# Redesigning an antibody Fv against antihemorrhagic factor cHLP-B

The target is the cystatin fetuin-A-type domain of antihemorrhagic factor cHLP-B from Gloydius brevicauda.

Target sequence: HHLQSHVDCNGEDAEKWADMAVHYINEHNLHGYKQVFNVINEIHVLPRRPRGKIIILELKLLETECHVLDPTPVENCTVRPPHYHAVEGDCDVKILHDEGVDKVIGAKCH

Starting heavy chain (HC) and light chain (LC), each numbered sequentially: VH: QVQLVQSGAEVKKPGASVKVSCKAFGYTFTKHPMHWVRQAPGQGLEWVGWILPLVGYANYAQKFQGRVTMTRDTSISTAYMELSRLRSDDTAVYYCARERIIGRELDIWGQGTMVTVSS VL: DIQMTQSPSSVSASVGDRVTIACRASESISNRLNWYQQRPGKAPQLLIYAASTLESGVPSRFSGSGSGTDFTLTINSLQPEDFATYYCQQGYSSSGTFGGGTKLEIK

In silico complex, binder last:
């Protein structure tokens, strides 16, 4: 299914989903470096049977020099300068939305 | 109500520095990149760079590398742009503009700050 | 950096006219092209994003089209408030480069 690339979601929902996505990526990457939100490139909303919906975020992130196990808050971490990057989107993140509850169910980064 | 309010006009001599401020109201300052765009009198818009307020990371146009510094103070939701070694062709209105969290469009602009550099 | 070339640099037109403004990117930017309107003495305002999507509150006489490298802004049936300068801007890379602008003047 192809959904509208610029969805009708309000800024508060997008902000919440971005926070959840970045948190998930940093918490589940034991061998990587902390990532910082840059922008949502697109949001896709897919219906899910028997109920709910799947939110897919195409995120652009910036990598910091802080390892994910480093207790330093991300706002105090130095961001690595982005290298040349020909492909759009750094990560695709899936969020299950069901009965007012949102949960990240997976992420794929490039 | 979402808005950006900039500091007042500045008059500088060549070789000096100027620091322009941009205070954000009505939205989460750390979630949106902040751009700086300038416009010389009678000329078009010129992108200077952006800052990511959460972490203070800034990306500058090549033309301004080494002369511009963008910073912020998240406790007062304020972004700053400092331009050093000013020359007469830096005379321009300097705008801050917010990037939307989805996409890279600039949806909210400050009122602009006139910086005049006279020899 | 991606260069944005805008044409024409100025247009003289009358109320009721149809005007088309062109914008070309030096490399493909997909549909990541924004249009801004700037009235004299005012900050720019977002008009169109993603090449063809109108910002909230923008009249339907404005339309945008294109993808890749070639884009157009069309204003049907010009109104007095449409006499302003229009800028395109690529939103594909983080650099946010602008076209040179098109000044739309009343004839």
């Amino acid at each position: 299914h192809h959904l509208q690339s610029h969805v009708d979601c309000n800024g508060e929902d997008a902000e919440k989903w971005a926070d959840m996505a970045v948190h998930y990526i940093n918490e589940h990457n034991l061998h990587g470096y902390k990532q910082v939100f840059n922008v949502i490139n697109e949001i896709h909303v897919l219906p899910r049977r028997p109920r709910g919906k799947i939110i897919i975020l195409e995120l652009k992130l910036l990598e910091t020099e802080c390892h994910v196990l480093d207790p330093t808050p991300v706002e105090n971490c130095t961001v690595r300068p982005p290298h040349y990057h020909a492909v759009e989107g750094d990560c695709d993140v899936k969020i299950l939305h069901d009965e007012g509850v949102d949960k990240v169910i997976g992420a794929k980064c490039h | 109500q979402v808005q950006l309010v900039q500091s007042g006009a500045e008059v500088k001599k060549p070789g000096a520095s100027v620091k322009v401020s941009c205070k954000a109201f009505g939205y989460t300052f750390t979630k949106h990149p902040m751009h700086w765009v300038r416009q010389a009198p009678g000329q078009g818009l010129e992108w200077v760079g952006w800052i990511l307020p959460l972490v203070g990371y800034a990306n500058y146009a090549q033309k301004f590398q080494g002369r511009v510094t963008m910073t912020r103070d998240t406790s007062i939701s304020t972004a700053y742009m400092e331009l050093s070694r000013l020359r007469s062709d830096d005379t321009a209105v300097y705008y801050c503009a917010r990037e939307r969290i989805i996409g890279r469009e600039l949806d909210i602009w400050g009122q602009g700050t006139m910086v005049t550099v006279s020899s | 950096d991606i260069q944005m070339t805008q044409s024409p640099s100025s247009v003289s037109a009358s109320v009721g006219d149809r005007v088309t403004i062109a914008c070309r990117a030096s490399e493909s930017i997909s549909n990541r092209l924004n249009w801004y309107q700037q009235r004299p003495g005012k900050a720019p305002q977002l008009l169109i994003y993603a090449a063809s999507t109108l910002e909230s509150g923008v009249p339907s006489r404005f339309s945008g089209s294109g993808s890749g490298t070639d884009f157009t802004l069309t204003i049907n049936s010009l109104q007095p408030e449409d006499f302003a300068t229009y800028y395109c801007q690529q939103g594909y890379s983080s650099s946010g480069t602008f076209g040179g602008g098109t000044k739309l003047e009343i004839k």

Every structure and outcome here is a model's prediction, and none has been measured.

## HC arginine 100 to glutamine, HC glutamate 105 to glycine, LC tyrosine 92 to aspartate

This candidate is predicted to bind far less well than its parent, the best design so far. In the parent's CDR-H3 loop, Arg100 and Glu105 only graze target Val39 and His6, while LC Tyr92 has no lasting contact. Such sparse contacts do not explain why the model can no longer place the antibody reliably.

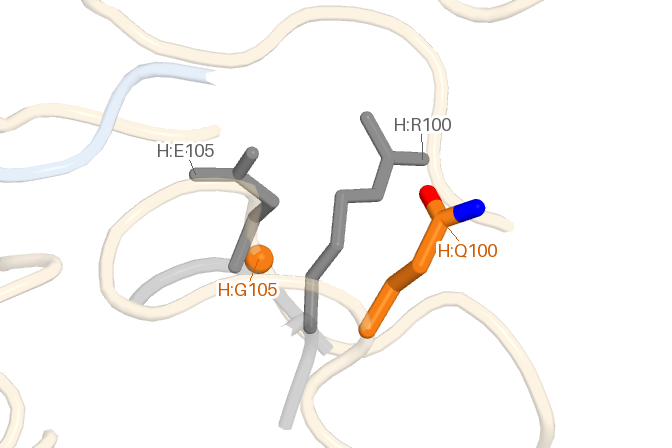
HC arginine 100 to glutamine and glutamate 105 to glycine, old side chains (gray) overlaid on new (orange), with no target residue (otherwise blue) near enough to draw. The close-ups each come from a single predicted structure, whose polar contacts are dashed; the text counts only contacts that most of the models share.

## HC threonine 28 to asparagine, valine 55 to leucine, glycine 103 to methionine

Together, these replacements are predicted to be very harmful. HC Val55 in CDR-H2 normally rests against target Val36 and Val79, HC Gly103 shares a backbone hydrogen bond with target Ile40, and HC Thr28 is peripheral. Leucine may fit the valine patch poorly, but the new pose is uncertain and no replacement is isolated.

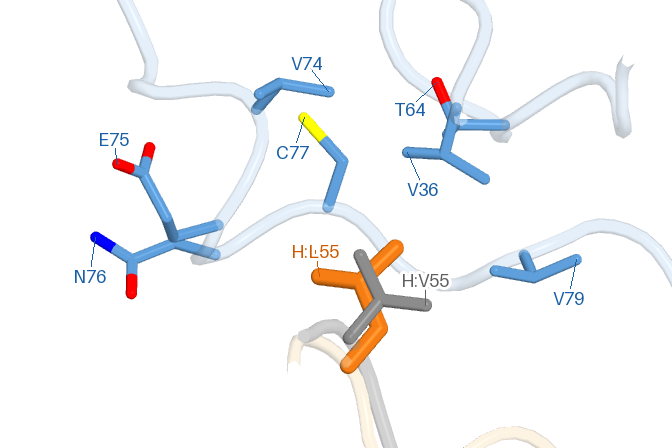
HC valine 55 to leucine, with target Val36, Glu75 and Val79.

## HC leucine 54 to lysine, glutamate 105 to glycine

By the model, this candidate is much less likely to bind. HC Leu54 lies against target Glu75, where lysine might offer a complementary charge, yet no dependable pose emerges. Glycine at HC 105 has now accompanied two large drops and may make CDR-H3 too flexible.

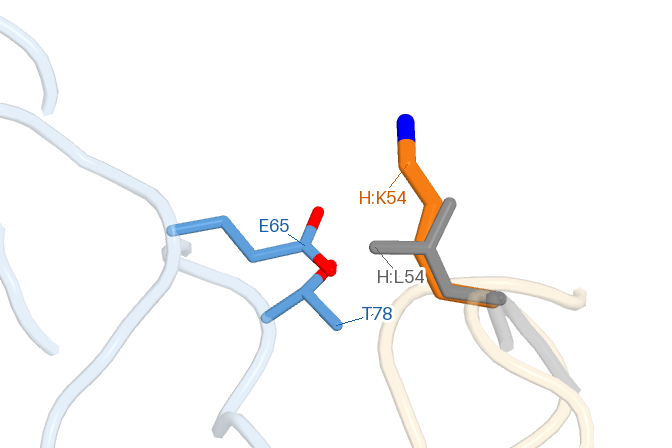
HC leucine 54 to lysine, the parent overlaid on the new pose, near target Glu65 and Thr78.

## HC leucine 54 to glutamate

Glutamate here is predicted to be harmless but no help, so the parent stays. Leucine's packing against target Glu75 gives way to glancing contact with Val36, Val74 and Glu75, and other contacts rearrange. That packing appears dispensable.

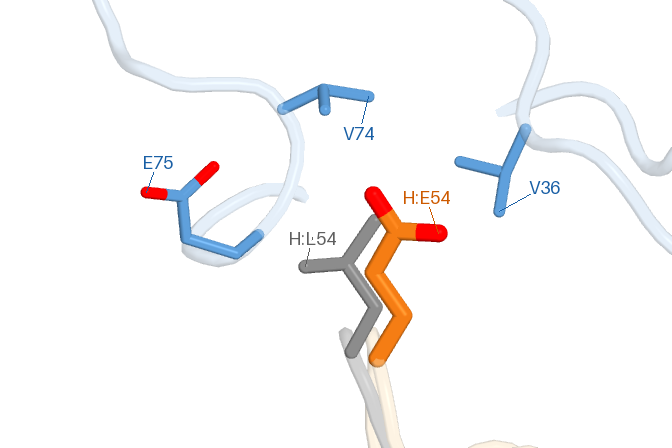
HC leucine 54 to glutamate, beside target Val36, Val74 and Glu75.

## HC threonine 28 to asparagine, valine 55 to histidine

This pair is predicted to impair binding severely. HC Asn28 skims target Glu15 just as threonine does. HC His55 keeps target Val36 but trades Val79 for Val74 and Glu75, while CDR-H3 gains target Asn10 and loses packing with Ala14 and Val39. The likelier cause is histidine, a larger, polar ring on a hydrophobic patch.

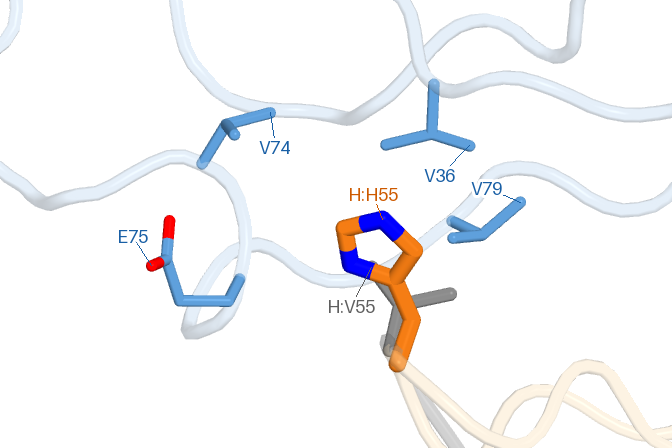
HC valine 55 to histidine, among target Val36, Val74, Glu75 and Val79.

## HC glycine 103 to leucine

Leucine leaves predicted binding about the same and is not kept. The hydrogen bond with target Ile40 survives, as it uses only backbone atoms. HC Arg100 gains a hydrogen bond to target His6, while LC Arg32 loses its salt bridge to target Glu42.

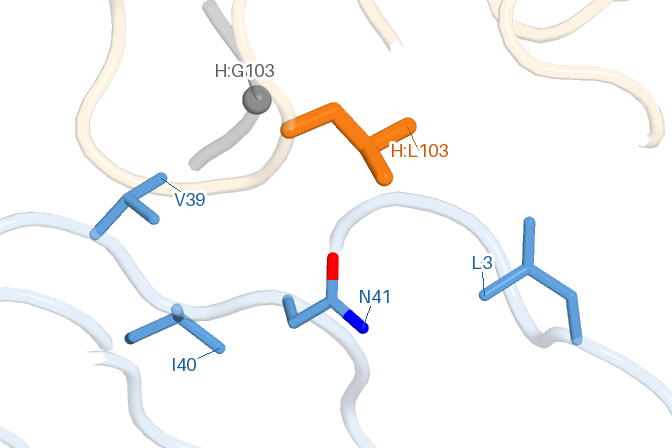
HC glycine 103 to leucine, with target Val39, Ile40 and Asn41.

## HC tryptophan 50 to tyrosine, HC isoleucine 102 to methionine, LC arginine 32 to tyrosine

A far weaker binder is expected from this combination. In the parent, HC Ile102 nestles among target His6, Ala14, Ile40 and Ile43, LC Arg32 bonds to target Glu42 and the Asn41 backbone, and HC Trp50 hardly reaches the target. Losing the positive charge or the branched side chain could matter, but the candidate's pose is too uncertain to tell.

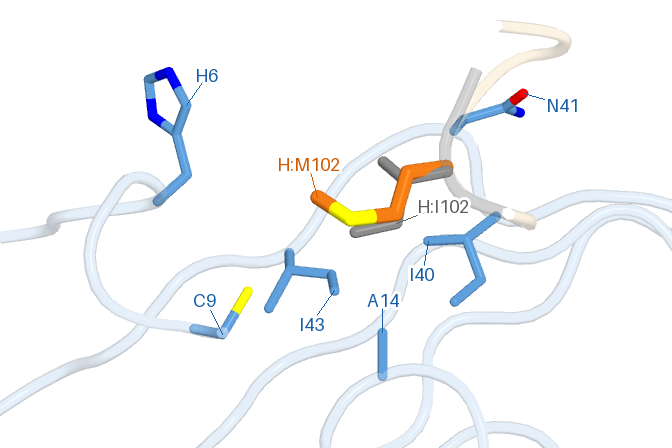
HC isoleucine 102 to methionine, among target His6, Ala14, Ile40 and Ile43.

## HC lysine 31 to threonine, isoleucine 101 to valine

By the score, this candidate is level with the parent, which stays. HC Thr31 gives up lysine's salt bridge to target Asp19. The shorter HC Val101 loses target Ala14 and Glu15 but keeps Phe37 and the backbone bond with Ile40, suggesting that the lost contacts are optional.

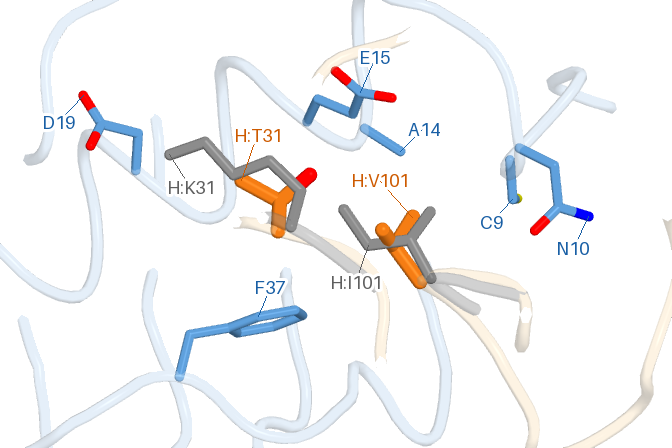
HC lysine 31 to threonine and isoleucine 101 to valine, with target Ala14, Glu15, Asp19 and Phe37.

## HC tyrosine 57 to glutamine

This single replacement is predicted to be very harmful. The CDR-H2 tyrosine lies across target Leu62 and Val79, and without it the model finds no convincing pose. Slim, polar glutamine probably cannot cover that hydrophobic surface as the ring does.

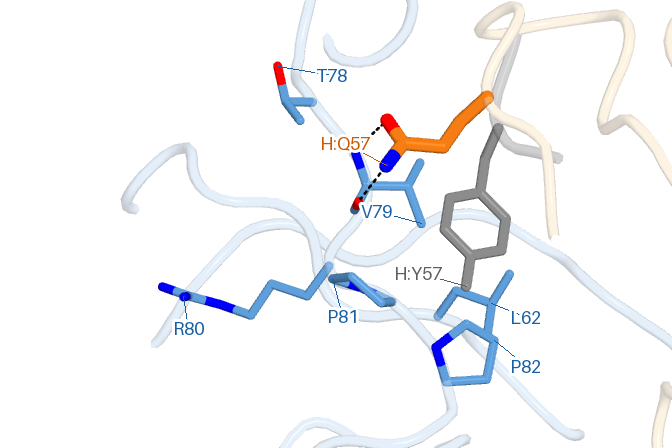
HC tyrosine 57 to glutamine, near target Leu62, Val79 and Pro82.

## HC histidine 32 to arginine, LC arginine 32 to lysine

These replacements are predicted to improve binding, and the candidate becomes the parent. In CDR-H1, where histidine has no stable contact, arginine forms a salt bridge with target Glu15. LC Lys32 preserves the bonds to target Glu42 and the Asn41 backbone. The added charge pair is a plausible explanation, though either replacement could contribute.

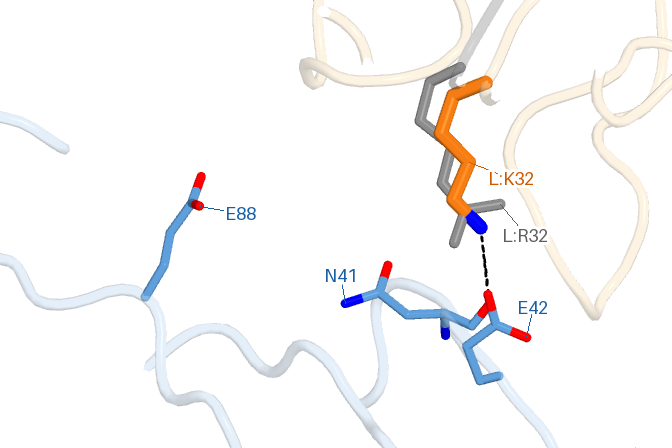
LC arginine 32 to lysine, with target Asn41, Glu42 and Glu88.

## HC arginine 32 to leucine

With leucine, the model finds binding about equally likely, and arginine stays. The bridge to target Glu15 disappears, but the pose shifts, adding hydrogen bonds from HC Ile102 to target His1 and from LC Lys32 to target Asn41. Either these compensate or the bridge matters less than it seems.

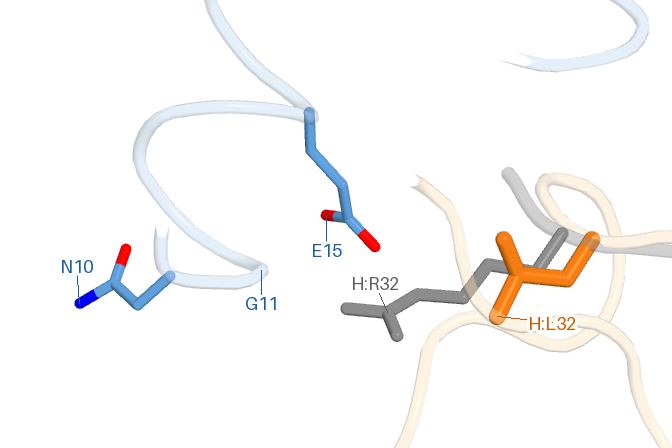
HC arginine 32 to leucine, near target Asn10, Gly11 and Glu15.

## HC leucine 54 to tyrosine, isoleucine 101 to valine, arginine 104 to tyrosine

This candidate is far inferior by the score and cannot be positioned with confidence. The parent's HC Arg104 leans on target Val39 and hydrogen-bonds to Asn38, which a rigid ring may not reproduce. Since HC Val101 is tolerated in an earlier candidate, suspicion falls on the two tyrosines.

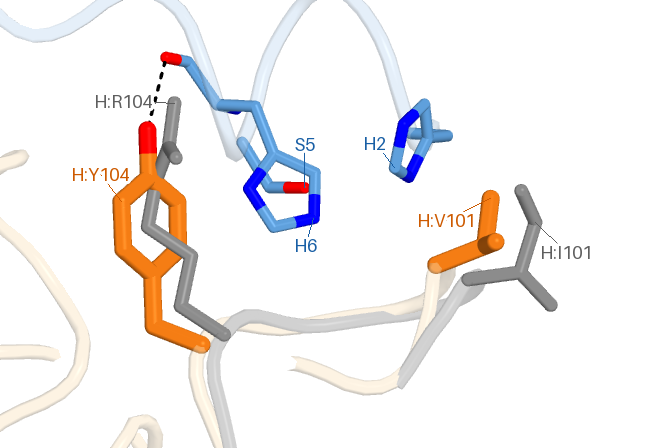
HC isoleucine 101 to valine and arginine 104 to tyrosine, the parent overlaid on the new pose, near target His2, Ser5 and His6.

## HC isoleucine 102 to tryptophan

Tryptophan is predicted to be harmless, though it is not adopted. It keeps target Ile40 and Ile43, exchanges Ala14 for Cys9 and Glu42, and adds a backbone hydrogen bond to Asn10. The site seems to accept bulk without rewarding it.

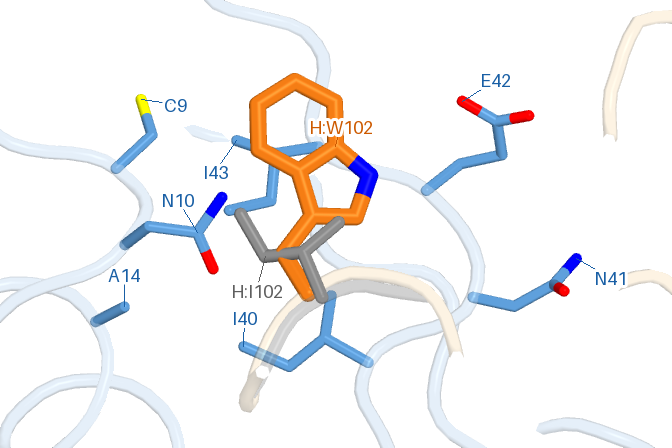
HC isoleucine 102 to tryptophan, among target Cys9, Asn10, Ile40 and Ile43.

## HC arginine 32 to asparagine, tyrosine 57 to isoleucine

Binding becomes far less likely, by the model, and the pose is unreliable. The replacements remove the charge facing target Glu15 and the ring covering Leu62 and Val79. Because HC 32 tolerates leucine, the ring is the likelier loss, which suggests that hydrophobicity alone is insufficient at HC 57.

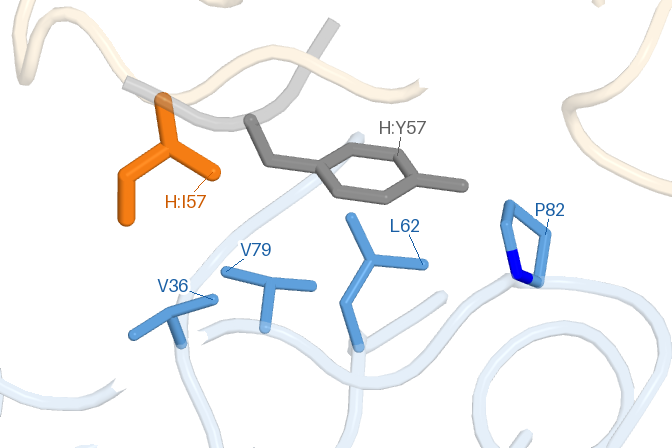
HC tyrosine 57 to isoleucine, with target Val36, Leu62, Val79 and Pro82.

## HC lysine 31 to isoleucine, tryptophan 50 to tyrosine, glycine 103 to methionine

The predicted effect of this trio is neutral, so the parent stands. HC Ile31 trades the bridge to target Asp19 for packing against Phe37, HC Tyr50 remains marginal, and HC Met103 keeps the backbone bond with target Ile40. The latter two are therefore unlikely to explain the earlier drops by themselves.

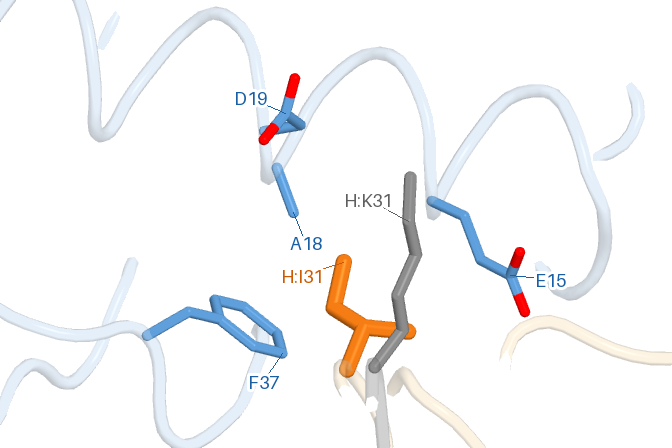
HC lysine 31 to isoleucine, beside target Glu15, Asp19 and Phe37.

## HC valine 55 to isoleucine

Isoleucine is expected to give a weaker binder. It retains target Val36 and Val79 and swaps Glu75 for Cys77. HC Tyr57 gains hydrogen bonds to the target backbone, but HC Ile102 loses target Ile43. Even one extra carbon here may nudge the antibody out of its preferred fit.

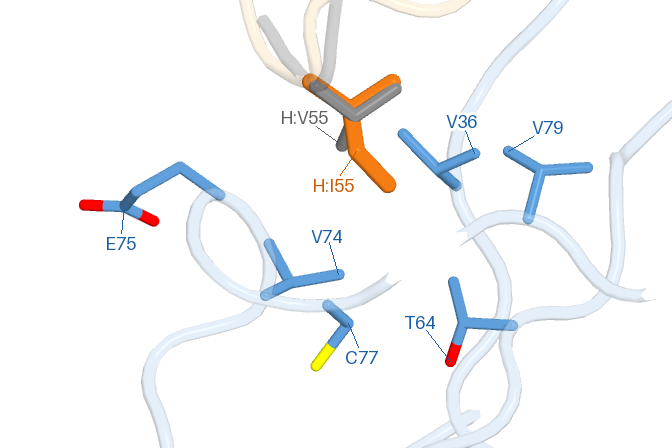
HC valine 55 to isoleucine, among target Val36, Cys77 and Val79.

## HC lysine 31 to serine, isoleucine 102 to valine, glutamate 105 to glutamine

This candidate is superior by the score and becomes the parent. HC Ser31 hydrogen-bonds to target Glu15 in place of lysine's bridge to Asp19. HC Val102 holds target Ile40 and Ile43 while exchanging Ala14 for Cys9, and HC Gln105 brushes target Asn10, where glutamate has no steady partner. The new bond may help, as may removing a negative charge near an acidic stretch of the target, but the credit cannot be divided.

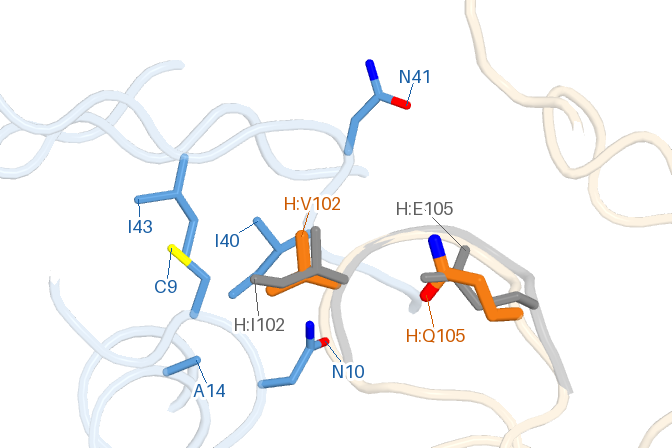
HC isoleucine 102 to valine and glutamate 105 to glutamine, with target Cys9, Asn10, Ile40 and Ile43.

## HC proline 33 to alanine

Alanine is predicted to be slightly helpful and is carried forward. Proline's faint contact with target Asn38 disappears, as does the contact between HC Val55 and target Glu75. These losses do not explain the gain; perhaps the CDR-H1 backbone settles more easily.

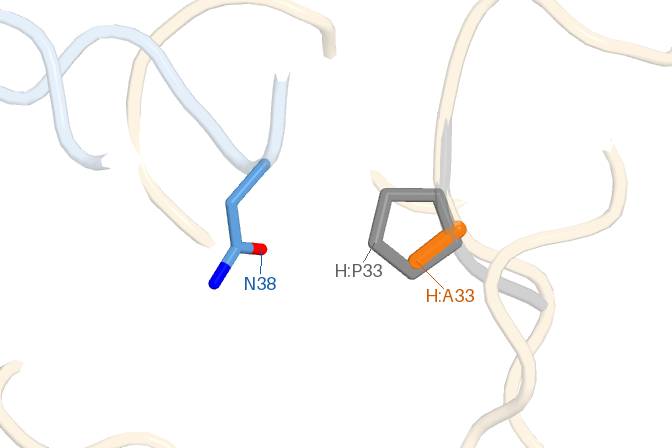
HC proline 33 to alanine, near target Asn38.

## HC valine 55 to glutamate, valine 102 to methionine, arginine 104 to histidine

These replacements are predicted to impair binding greatly, leaving no trustworthy pose. All three parent residues meet hydrophobic target side chains: Val36 and Val79 for HC 55, Ile40 and Ile43 for HC 102, and Val39 for HC 104. Burying a charge at HC 55 looks costly, although the others may contribute.

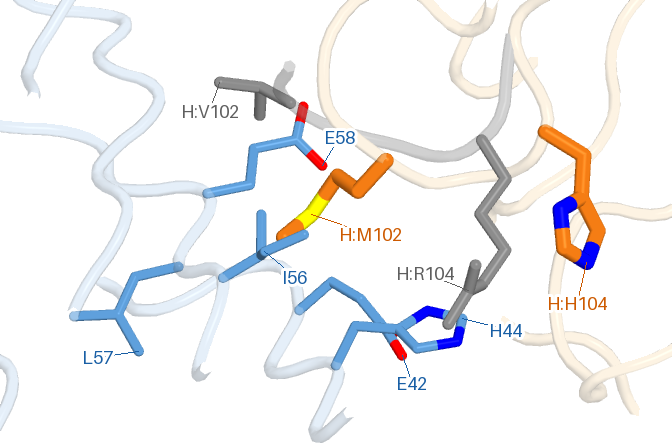
HC valine 102 to methionine and arginine 104 to histidine, the parent overlaid on the new pose, near target Glu42, His44 and Glu58.

## The final design and what the predictions favor

The best design carries HC Ser31, Arg32, Ala33, Val102 and Gln105, plus LC Lys32. It is expected to be a far stronger binder than the start, with a confidently modelled interface.

Final sequence: VH: QVQLVQSGAEVKKPGASVKVSCKAFGYTFTSRAMHWVRQAPGQGLEWVGWILPLVGYANYAQKFQGRVTMTRDTSISTAYMELSRLRSDDTAVYYCARERIVGRQLDIWGQGTMVTVSS VL: DIQMTQSPSSVSASVGDRVTIACRASESISNKLNWYQQRPGKAPQLLIYAASTLESGVPSRFSGSGSGTDFTLTINSLQPEDFATYYCQQGYSSSGTFGGGTKLEIK

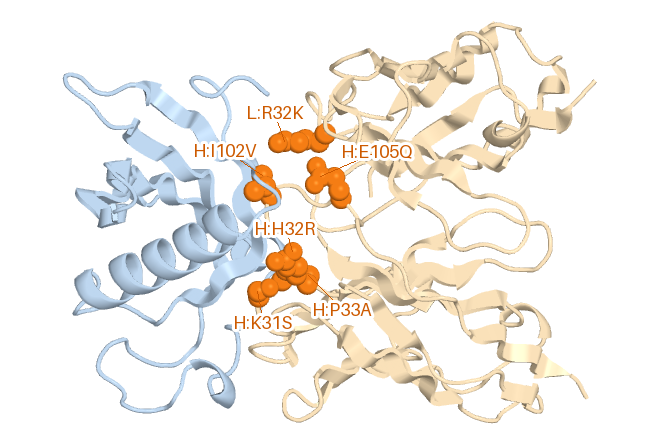
The final complex, with the target pale blue, the binder pale orange and the replaced side chains as orange spheres.

The predictions favor a CDR-H3 whose backbone pairs with target Ile40 through HC 101 and 103. Isoleucine or valine suits HC 101 and 102, against target Phe37, Ile40 and Ile43, while HC 103 accepts larger side chains. CDR-H2 looks stricter: the hydrophobic patch of target Val36, Leu62 and Val79 prefers compact valine at HC 55 and aromatic tyrosine at HC 57.

Around this core, the favored design meets target Glu15 with HC Ser31 and Arg32, and target Glu42 with LC Lys32, though individual salt bridges appear expendable. The predictions argue most clearly against enlarging HC Val55 or removing the ring at HC 57. Methionine at HC 102, rings in place of HC Arg104 and glycine at HC 105 also deserve caution, although they appear only alongside other replacements.